# Antibody swaps at a loop-rich site on Phl p 11

A phenylalanine in a loop of Phl p 11, a pollen allergen of timothy grass (Phleum pratense), lies between the heavy and light chains of the starting antibody Fv. All structures and binding effects described here come from computation, and none has been measured.

Target: DKGPGFVVTGRVYCDPCRAGFETNVSHNVQGATVAVDCRPFNGGESKLKAEATTDGLGWYKIEIDQDHQEEICEVVLAKSPDTTCSEIEEFRDRARVPLTSNNGIKQQGIRYANPIAFFRKEPLKECGGILQAYDLRDAPETP

Starting design: VH: QVQLVQSGAEVKKPGASVKVSCKAFGYTFTSSAMHWVRQAPGQGLEWVGWIIPIIGKTNYAQKFQGRVTMTRDTSISTAYMELSRLRSDDTAVYYCARAPSGDLLLAIWGQGTMVTVSS VL: DIQMTQSPSSVSASVGDRVTIACRASESDIYELNWYQQRPGKAPQLLIYAIFRLKSGVPSRFSGSGSGTDFTLTINSLQPEDFATYYCQQGDSLPVTFGGGTKLEIK

Modelled complex:
Amino acid sequence: DKGPGFVVTGRVYCDPCRAGFETNVSHNVQGATVAVDCRPFNGGESKLKAEATTDGLGWYKIEIDQDHQEEICEVVLAKSPDTTCSEIEEFRDRARVPLTSNNGIKQQGIRYANPIAFFRKEPLKECGGILQAYDLRDAPETP
Amino acid sequence: QVQLVQSGAEVKKPGASVKVSCKAFGYTFTSSAMHWVRQAPGQGLEWVGWIIPIIGKTNYAQKFQGRVTMTRDTSISTAYMELSRLRSDDTAVYYCARAPSGDLLLAIWGQGTMVTVSS
Amino acid sequence: DIQMTQSPSSVSASVGDRVTIACRASESDIYELNWYQQRPGKAPQLLIYAIFRLKSGVPSRFSGSGSGTDFTLTINSLQPEDFATYYCQQGDSLPVTFGGGTKLEIK
Repeated sequence: DKGPGFVVTGRVYCDPCRAGFETNVSHNVQGATVAVDCRPFNGGESKLKAEATTDGLGWYKIEIDQDHQEEICEVVLAKSPDTTCSEIEEFRDRARVPLTSNNGIKQQGIRYANPIAFFRKEPLKECGGILQAYDLRDAPETP
Repeated sequence: QVQLVQSGAEVKKPGASVKVSCKAFGYTFTSSAMHWVRQAPGQGLEWVGWIIPIIGKTNYAQKFQGRVTMTRDTSISTAYMELSRLRSDDTAVYYCARAPSGDLLLAIWGQGTMVTVSS
Repeated sequence: DIQMTQSPSSVSASVGDRVTIACRASESDIYELNWYQQRPGKAPQLLIYAIFRLKSGVPSRFSGSGSGTDFTLTINSLQPEDFATYYCQQGDSLPVTFGGGTKLEIK
């Protein structure tokens, strides 16, 4: 069997309302830097594994060589080139890389991580109305 | 340095009301939800409710519905919790806590405000 | 409402020990399980969020694990400063609910 690396892909956007999800005033962030950090399941220090930058549509691709079976890996925001939307919120700065279980998991092609976002320091003024509209859809708690 | 600074201790008689303030420093006040949690002496933590400062929307634990009102003044970055018709079992330390966007995660806590209800 | 049950309610251990604290939810599919440390006379502080993520500045001797309804906080090589009460909390649905707490006493 060939070496079972995989490609992690996902999207980076600007969340100008600090909603915690994408809204109609969000936009893709080109040129953002992301990294993959991994740490052991049983505790211990995280290690940087790879970095990438996002394309014109806000997508990144990171090739990961194998041997992460005993680790939790996450894609972590590092830097935004967009000075109007460059804030990283510590508790919303990363997405888990989907891990395969060892019961029937085979070599992988592409793994999609959830979208992650930079924030504006201050929400846009129209965000109150925008957030109320999304709240009426039983969305998760939003600021 | 994100910080929440609460108003001072209060002593109240049964039947009165108390209003506790929580002033935010070091972040944009309207960017995060504010939760209130209380802790009776020697007891665990009990969620009271939250407010989303940008829109003023609130959600209260059922136990407090009808007795608690949460408000905010965005011009001074301050959240308030008012509890009415106080009884002795409302004696507790009341904390405010900041949640990051889109989470029910109580990431940063105020120092607490002791409210004592006694006759 | 999602009820959170912690065990044990207290534990006594020595410096250097490995300590495990359990938290059980009354409903499955808990993804936002958080742990807080409260030292005597102080406000609670976030220790672990989203089951396994350490808050910045928390020593790596702390770890969180679990899924479904059963979750664990583990402290490897217990230190004197770990004397505190620990609370789990689910952040998946309103109302926010906490476990009853586990008081860790250092012999």

Numbering is sequential along each chain. Antibody residues are marked heavy or light, and unmarked residues are the target's. The phenylalanine, F91, rests against heavy P100, heavy L105 and heavy A107, together with light L46, light Y49 and light K55. Each candidate is built on and compared with the best design so far, called the working design.

Candidate 1. Heavy T28I+S101N is predicted to bind far worse. Beforehand, heavy T28 in CDR-H1 hydrogen-bonds to the K121 backbone, and heavy S101 in CDR-H3 to R92 and the R18 backbone. The altered antibody cannot be placed reliably, so contacts do not explain the loss.

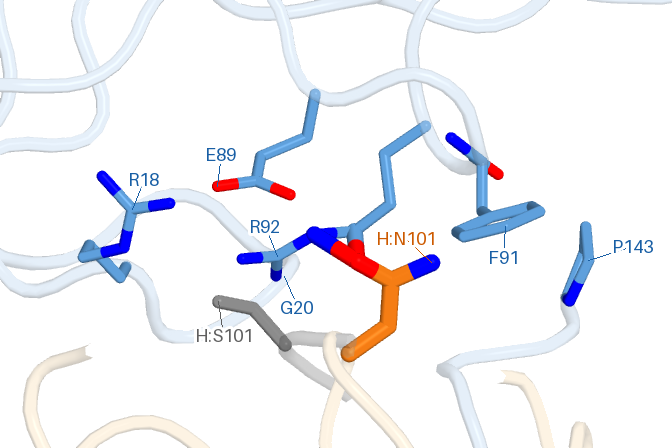
Heavy S101N near R18, F91 and R92, with the old side chain gray, the new one orange and target residues blue. Throughout, dashed lines are the polar contacts of just the one model drawn; the text follows the consensus of the predictions, so the two can differ.

Candidate 2. With heavy S101N+L104Q, predicted affinity is about the same. The asparagine keeps the serine's hydrogen bonds, and heavy Q104 in CDR-H3 reaches A139, where leucine had no lasting partner. The antibody shifts, gaining contact with R137 and D138 but losing salt bridges to E89 and R92, changes that may offset each other.

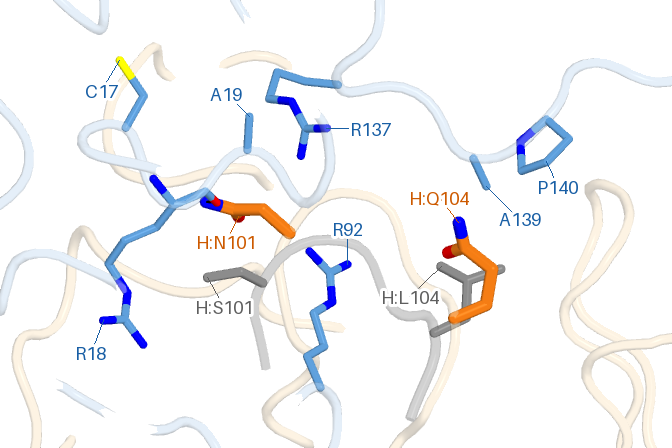
Heavy S101N+L104Q with R18, R92 and A139.

Candidate 3. Heavy T28H leaves predicted binding essentially unchanged. Histidine, like threonine, hydrogen-bonds to the K121 backbone and lies against E122, apparently filling the same role despite a shifted pose.

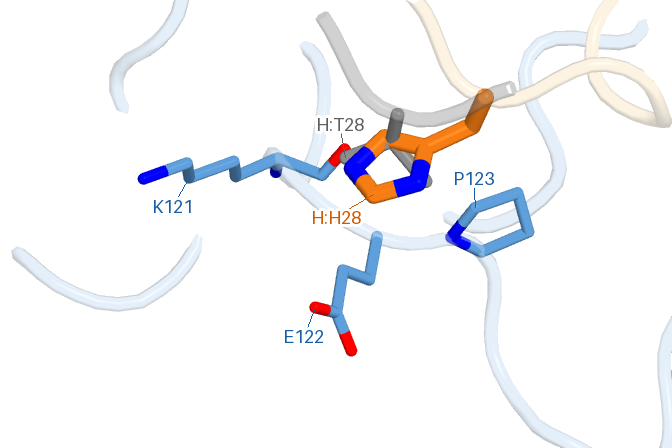
Heavy T28H beside K121, E122 and P123.

Candidate 4. Predicted affinity falls with heavy S31N+A107I. Heavy N31 in CDR-H1 touches R18 and P123 but lacks the serine's hydrogen bond to R18, while heavy I107 in CDR-H3 stays on F91. Polar links to K121 and E89 also disappear as the antibody moves. These losses may be responsible, but neither swap can be singled out.

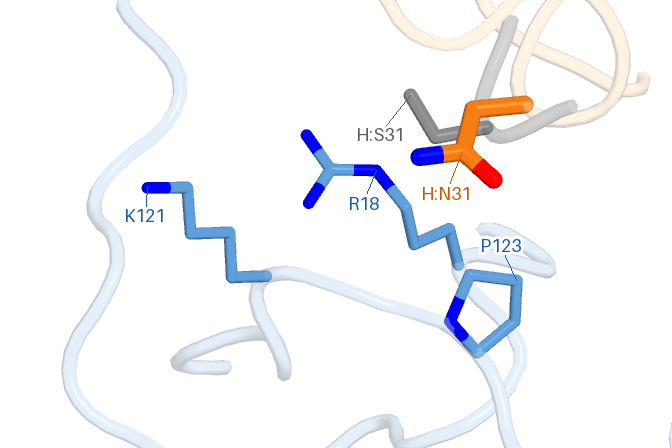
Heavy S31N with R18, K121 and P123.

Candidate 5. Heavy S101N+G102D is predicted to weaken binding greatly. Heavy G102 in CDR-H3 only grazes A19 and R92, and no dependable arrangement emerges after the swaps. Since candidate 2 tolerates the asparagine, suspicion falls on the new negative charge, though no contacts confirm this.

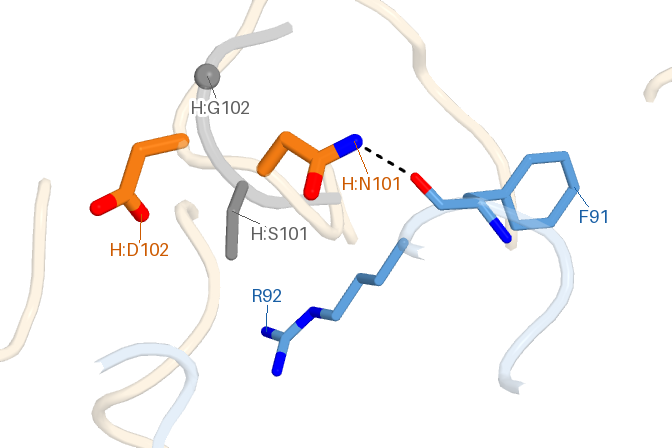
Heavy S101N+G102D near F91 and R92, with the old antibody overlaid on the new pose.

Candidate 6. For heavy T28K, predicted affinity is lower. Lysine forms a salt bridge with E122 and touches P123, but gives up the hydrogen bond to the K121 backbone. The charge pair may not repay the cost of desolvating and ordering a long, flexible side chain.

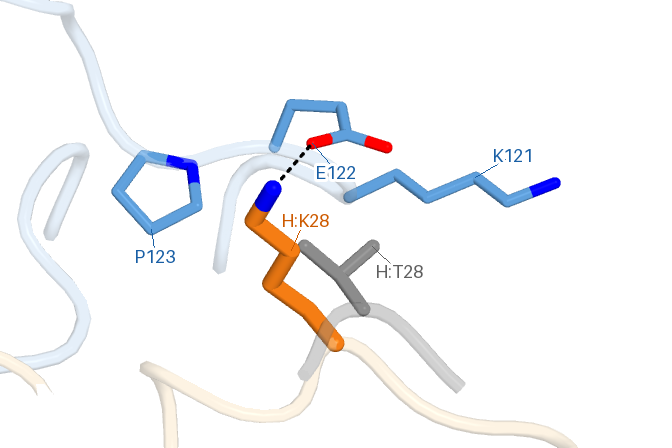
Heavy T28K beside K121, E122 and P123.

Candidate 7. Predicted affinity falls steeply with heavy I52Y + light K55W. Originally, heavy I52 in CDR-H2 has no consistent partner, and light K55 in CDR-L2 flanks F91. The larger rings might crowd the interface, but the new pose is too uncertain to tell. The starting Fv remains the working design.

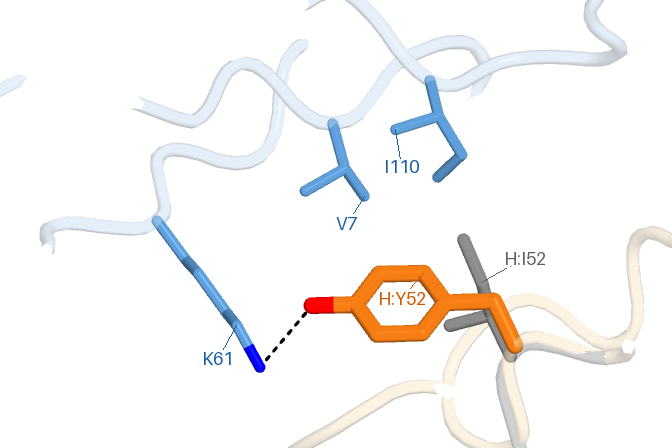
Heavy I52Y with V7, K61 and I110, the old antibody overlaid on the new pose.

Candidate 8. Heavy S101N+D103S is predicted to bind better. Heavy N101 retains the hydrogen bonds to R18 and R92 and adds contact with A19, while heavy S103, also in CDR-H3, loses the aspartate's salt bridge to R92. In the shifted pose, heavy T28 hydrogen-bonds to E122 and heavy I54 in CDR-H2 meets L131. This reseating plausibly outweighs the lost bridge. Both swaps enter the working design.

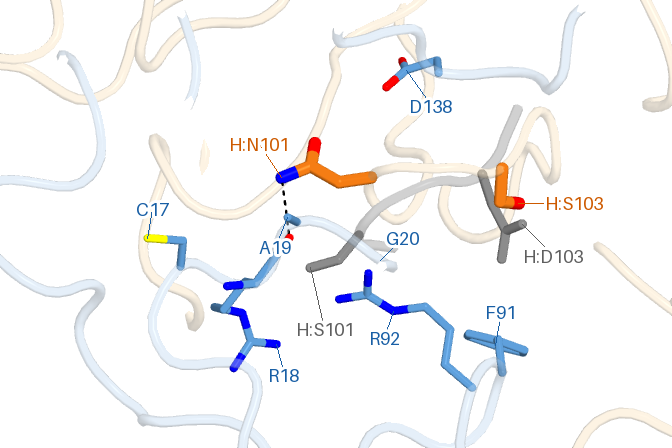
Heavy S101N+D103S with R18, A19 and R92.

Candidate 9. Heavy L105I makes little difference to predicted affinity. Either isomer at this CDR-H3 position lies against F91, suggesting that the ring accepts aliphatic surface with either branching pattern. Leucine stays.

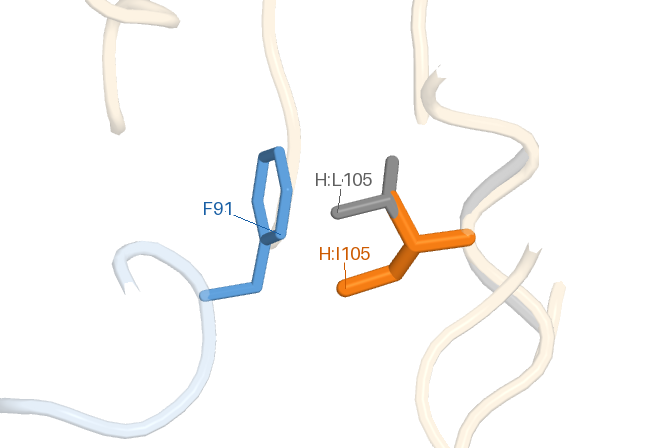
Heavy L105I next to F91.

Candidate 10. Heavy S103Y + light S93I is predicted to bind about as well as the working design. Tyrosine reaches R92, E141 and P143, where serine had no stable contact, and light position 93 in CDR-L3 stays unengaged. Lost polar links to E122 and D135 may cancel the added packing. Neither swap is kept.

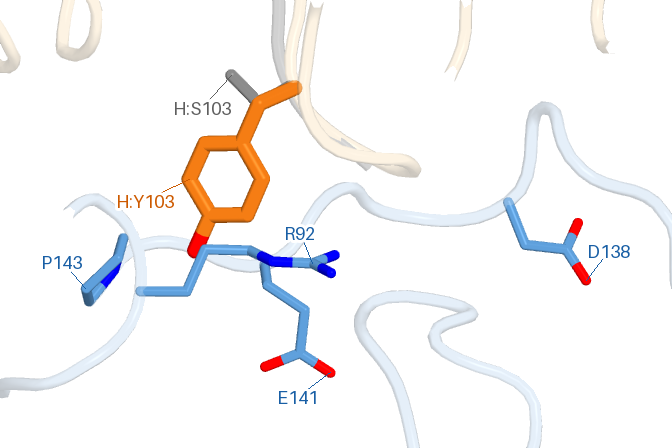
Heavy S103Y among R92, E141 and P143.

Candidate 11. Predicted affinity holds level with heavy L104F. Leucine touches A139, whereas the ring spreads across D138, A139 and P140. Meanwhile heavy K57 loses its salt bridge to D135, possibly balancing the wider contact, and the swap is set aside.

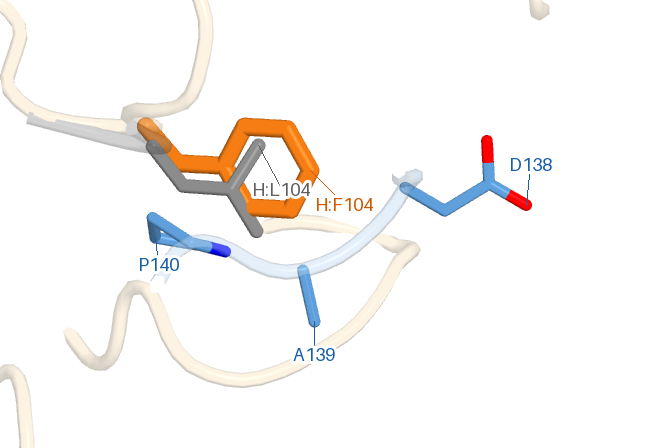
Heavy L104F alongside D138, A139 and P140.

Candidate 12. Heavy A99G+L104Q is predicted neither to strengthen nor to weaken binding. Heavy position 99 in CDR-H3 has no regular partner in either form, and glutamine drops the leucine's contact with A139. That contact therefore seems to contribute little. The working design is unchanged.

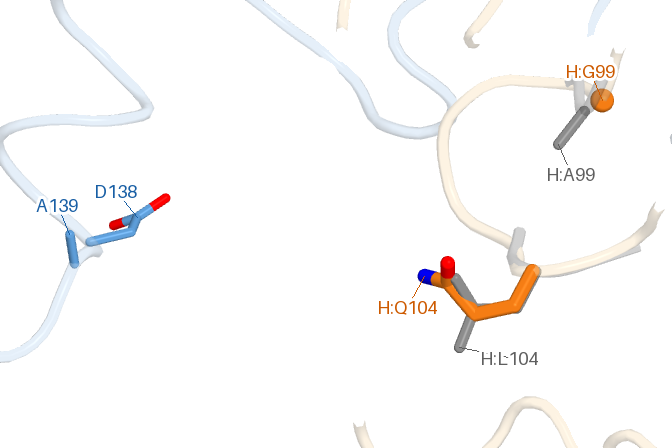
Heavy A99G+L104Q with D138 and A139.

Candidate 13. Predicted affinity rises with heavy S103T. Threonine rests against R92, which serine did not steadily reach, so its extra methyl group probably improves the local fit. Contact alone seems insufficient, since tyrosine also reaches R92 in candidate 10 without benefit. Threonine is carried forward.

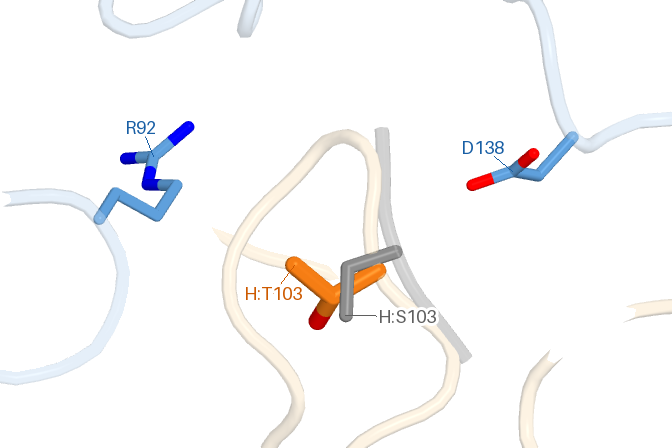
Heavy S103T near R92 and D138.

Candidate 14. Heavy T28I+G102L is predicted to strengthen binding. Heavy I28 exchanges a hydrogen bond to E122 for packing along K121 and E122. Where glycine only brushed A19, heavy L102 settles against A19, L131 and L136, and the pose shifts. Covering this nonpolar patch is a likely source of the gain, although neither swap is tested alone. Both join the working design.

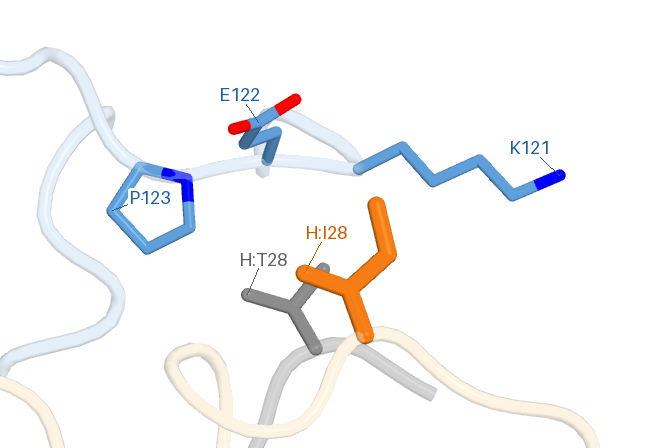
Heavy T28I beside K121, E122 and P123.

Candidate 15. With heavy L102F + light L94V, predicted affinity barely moves. Phenylalanine keeps A19 and L131 but not L136. In CDR-L3, valine preserves the leucine's packing on R137 and its backbone hydrogen bond there, a link that needs no particular side chain. Neither swap is adopted.

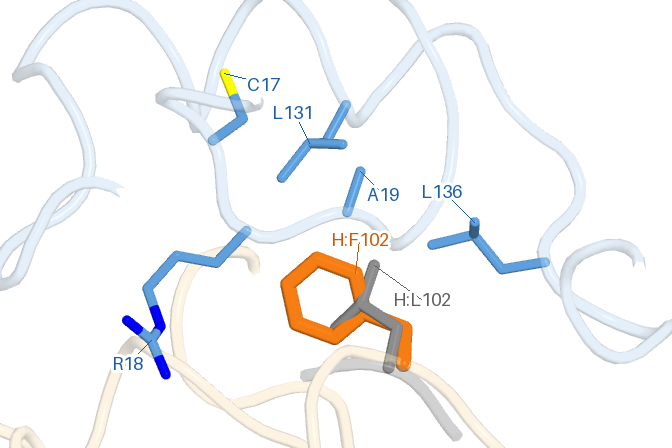
Heavy L102F with A19, L131 and L136.

Candidate 16. Heavy R98N+L102Y is predicted to bind much like the working design. Asparagine removes a CDR-H3 positive charge close to R18, and tyrosine covers A19, L131 and L136 as leucine does. Any relief of repulsion may be small or offset by the lost hydrogen bond from heavy S31 to R18. The pair is not retained.

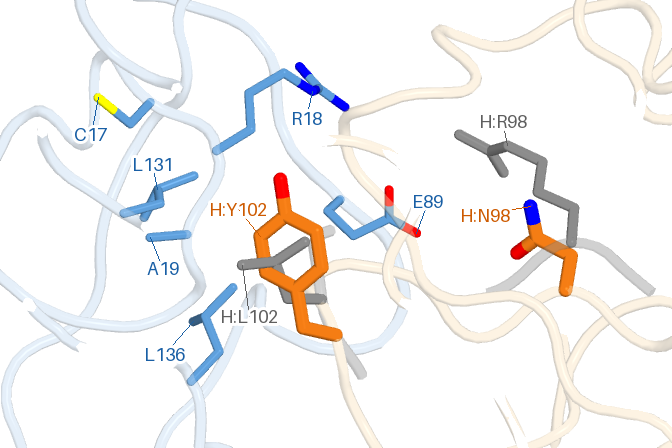
Heavy R98N+L102Y with R18, A19, E89, L131 and L136.

The best design overall is candidate 14, which carries heavy T28I+S101N+G102L+D103T relative to the starting Fv and is predicted to bind far better, with a confidently modelled interface.

Final design: VH: QVQLVQSGAEVKKPGASVKVSCKAFGYIFTSSAMHWVRQAPGQGLEWVGWIIPIIGKTNYAQKFQGRVTMTRDTSISTAYMELSRLRSDDTAVYYCARAPNLTLLLAIWGQGTMVTVSS VL: DIQMTQSPSSVSASVGDRVTIACRASESDIYELNWYQQRPGKAPQLLIYAIFRLKSGVPSRFSGSGSGTDFTLTINSLQPEDFATYYCQQGDSLPVTFGGGTKLEIK

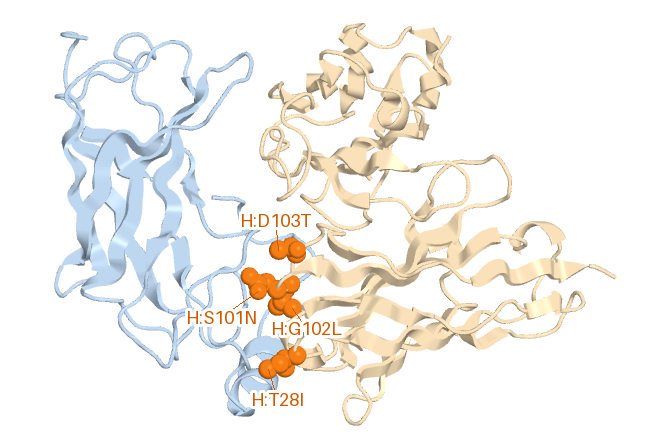
The whole final complex, with the target pale blue, the antibody pale orange and side chains that differ from the start as orange spheres.

The predictions favor a binder that surrounds F91 with aliphatic and aromatic surface from both chains and also covers the nonpolar patch of A19, L131 and L136. Heavy position 102 serves that patch with leucine, and phenylalanine or tyrosine appears comparable in paired swaps, while heavy I54 and heavy I55 lie along the helix bearing L131. At the arginines, the favored arrangement is compact, neutral and polar: heavy S31 and heavy N101 hydrogen-bond to R18, and threonine is preferred to serine at heavy position 103, although its R92 contact does not persist in the final pose. Heavy I28 lies along K121 and E122, and light E32 and light R53 supply salt bridges to R92 and E74, respectively.

The predictions disfavor lysine at heavy position 28 and, on evidence from paired swaps only, aspartate at heavy position 102 and combinations that enlarge heavy A107 or light K55 beside F91. Extra aromatic contact with the tail from D138 to P143 brings no predicted gain. Context also matters: heavy T28I+S101N sharply lowers predicted affinity in the starting Fv, yet both swaps belong to the best design, where heavy positions 102 and 103 have changed too.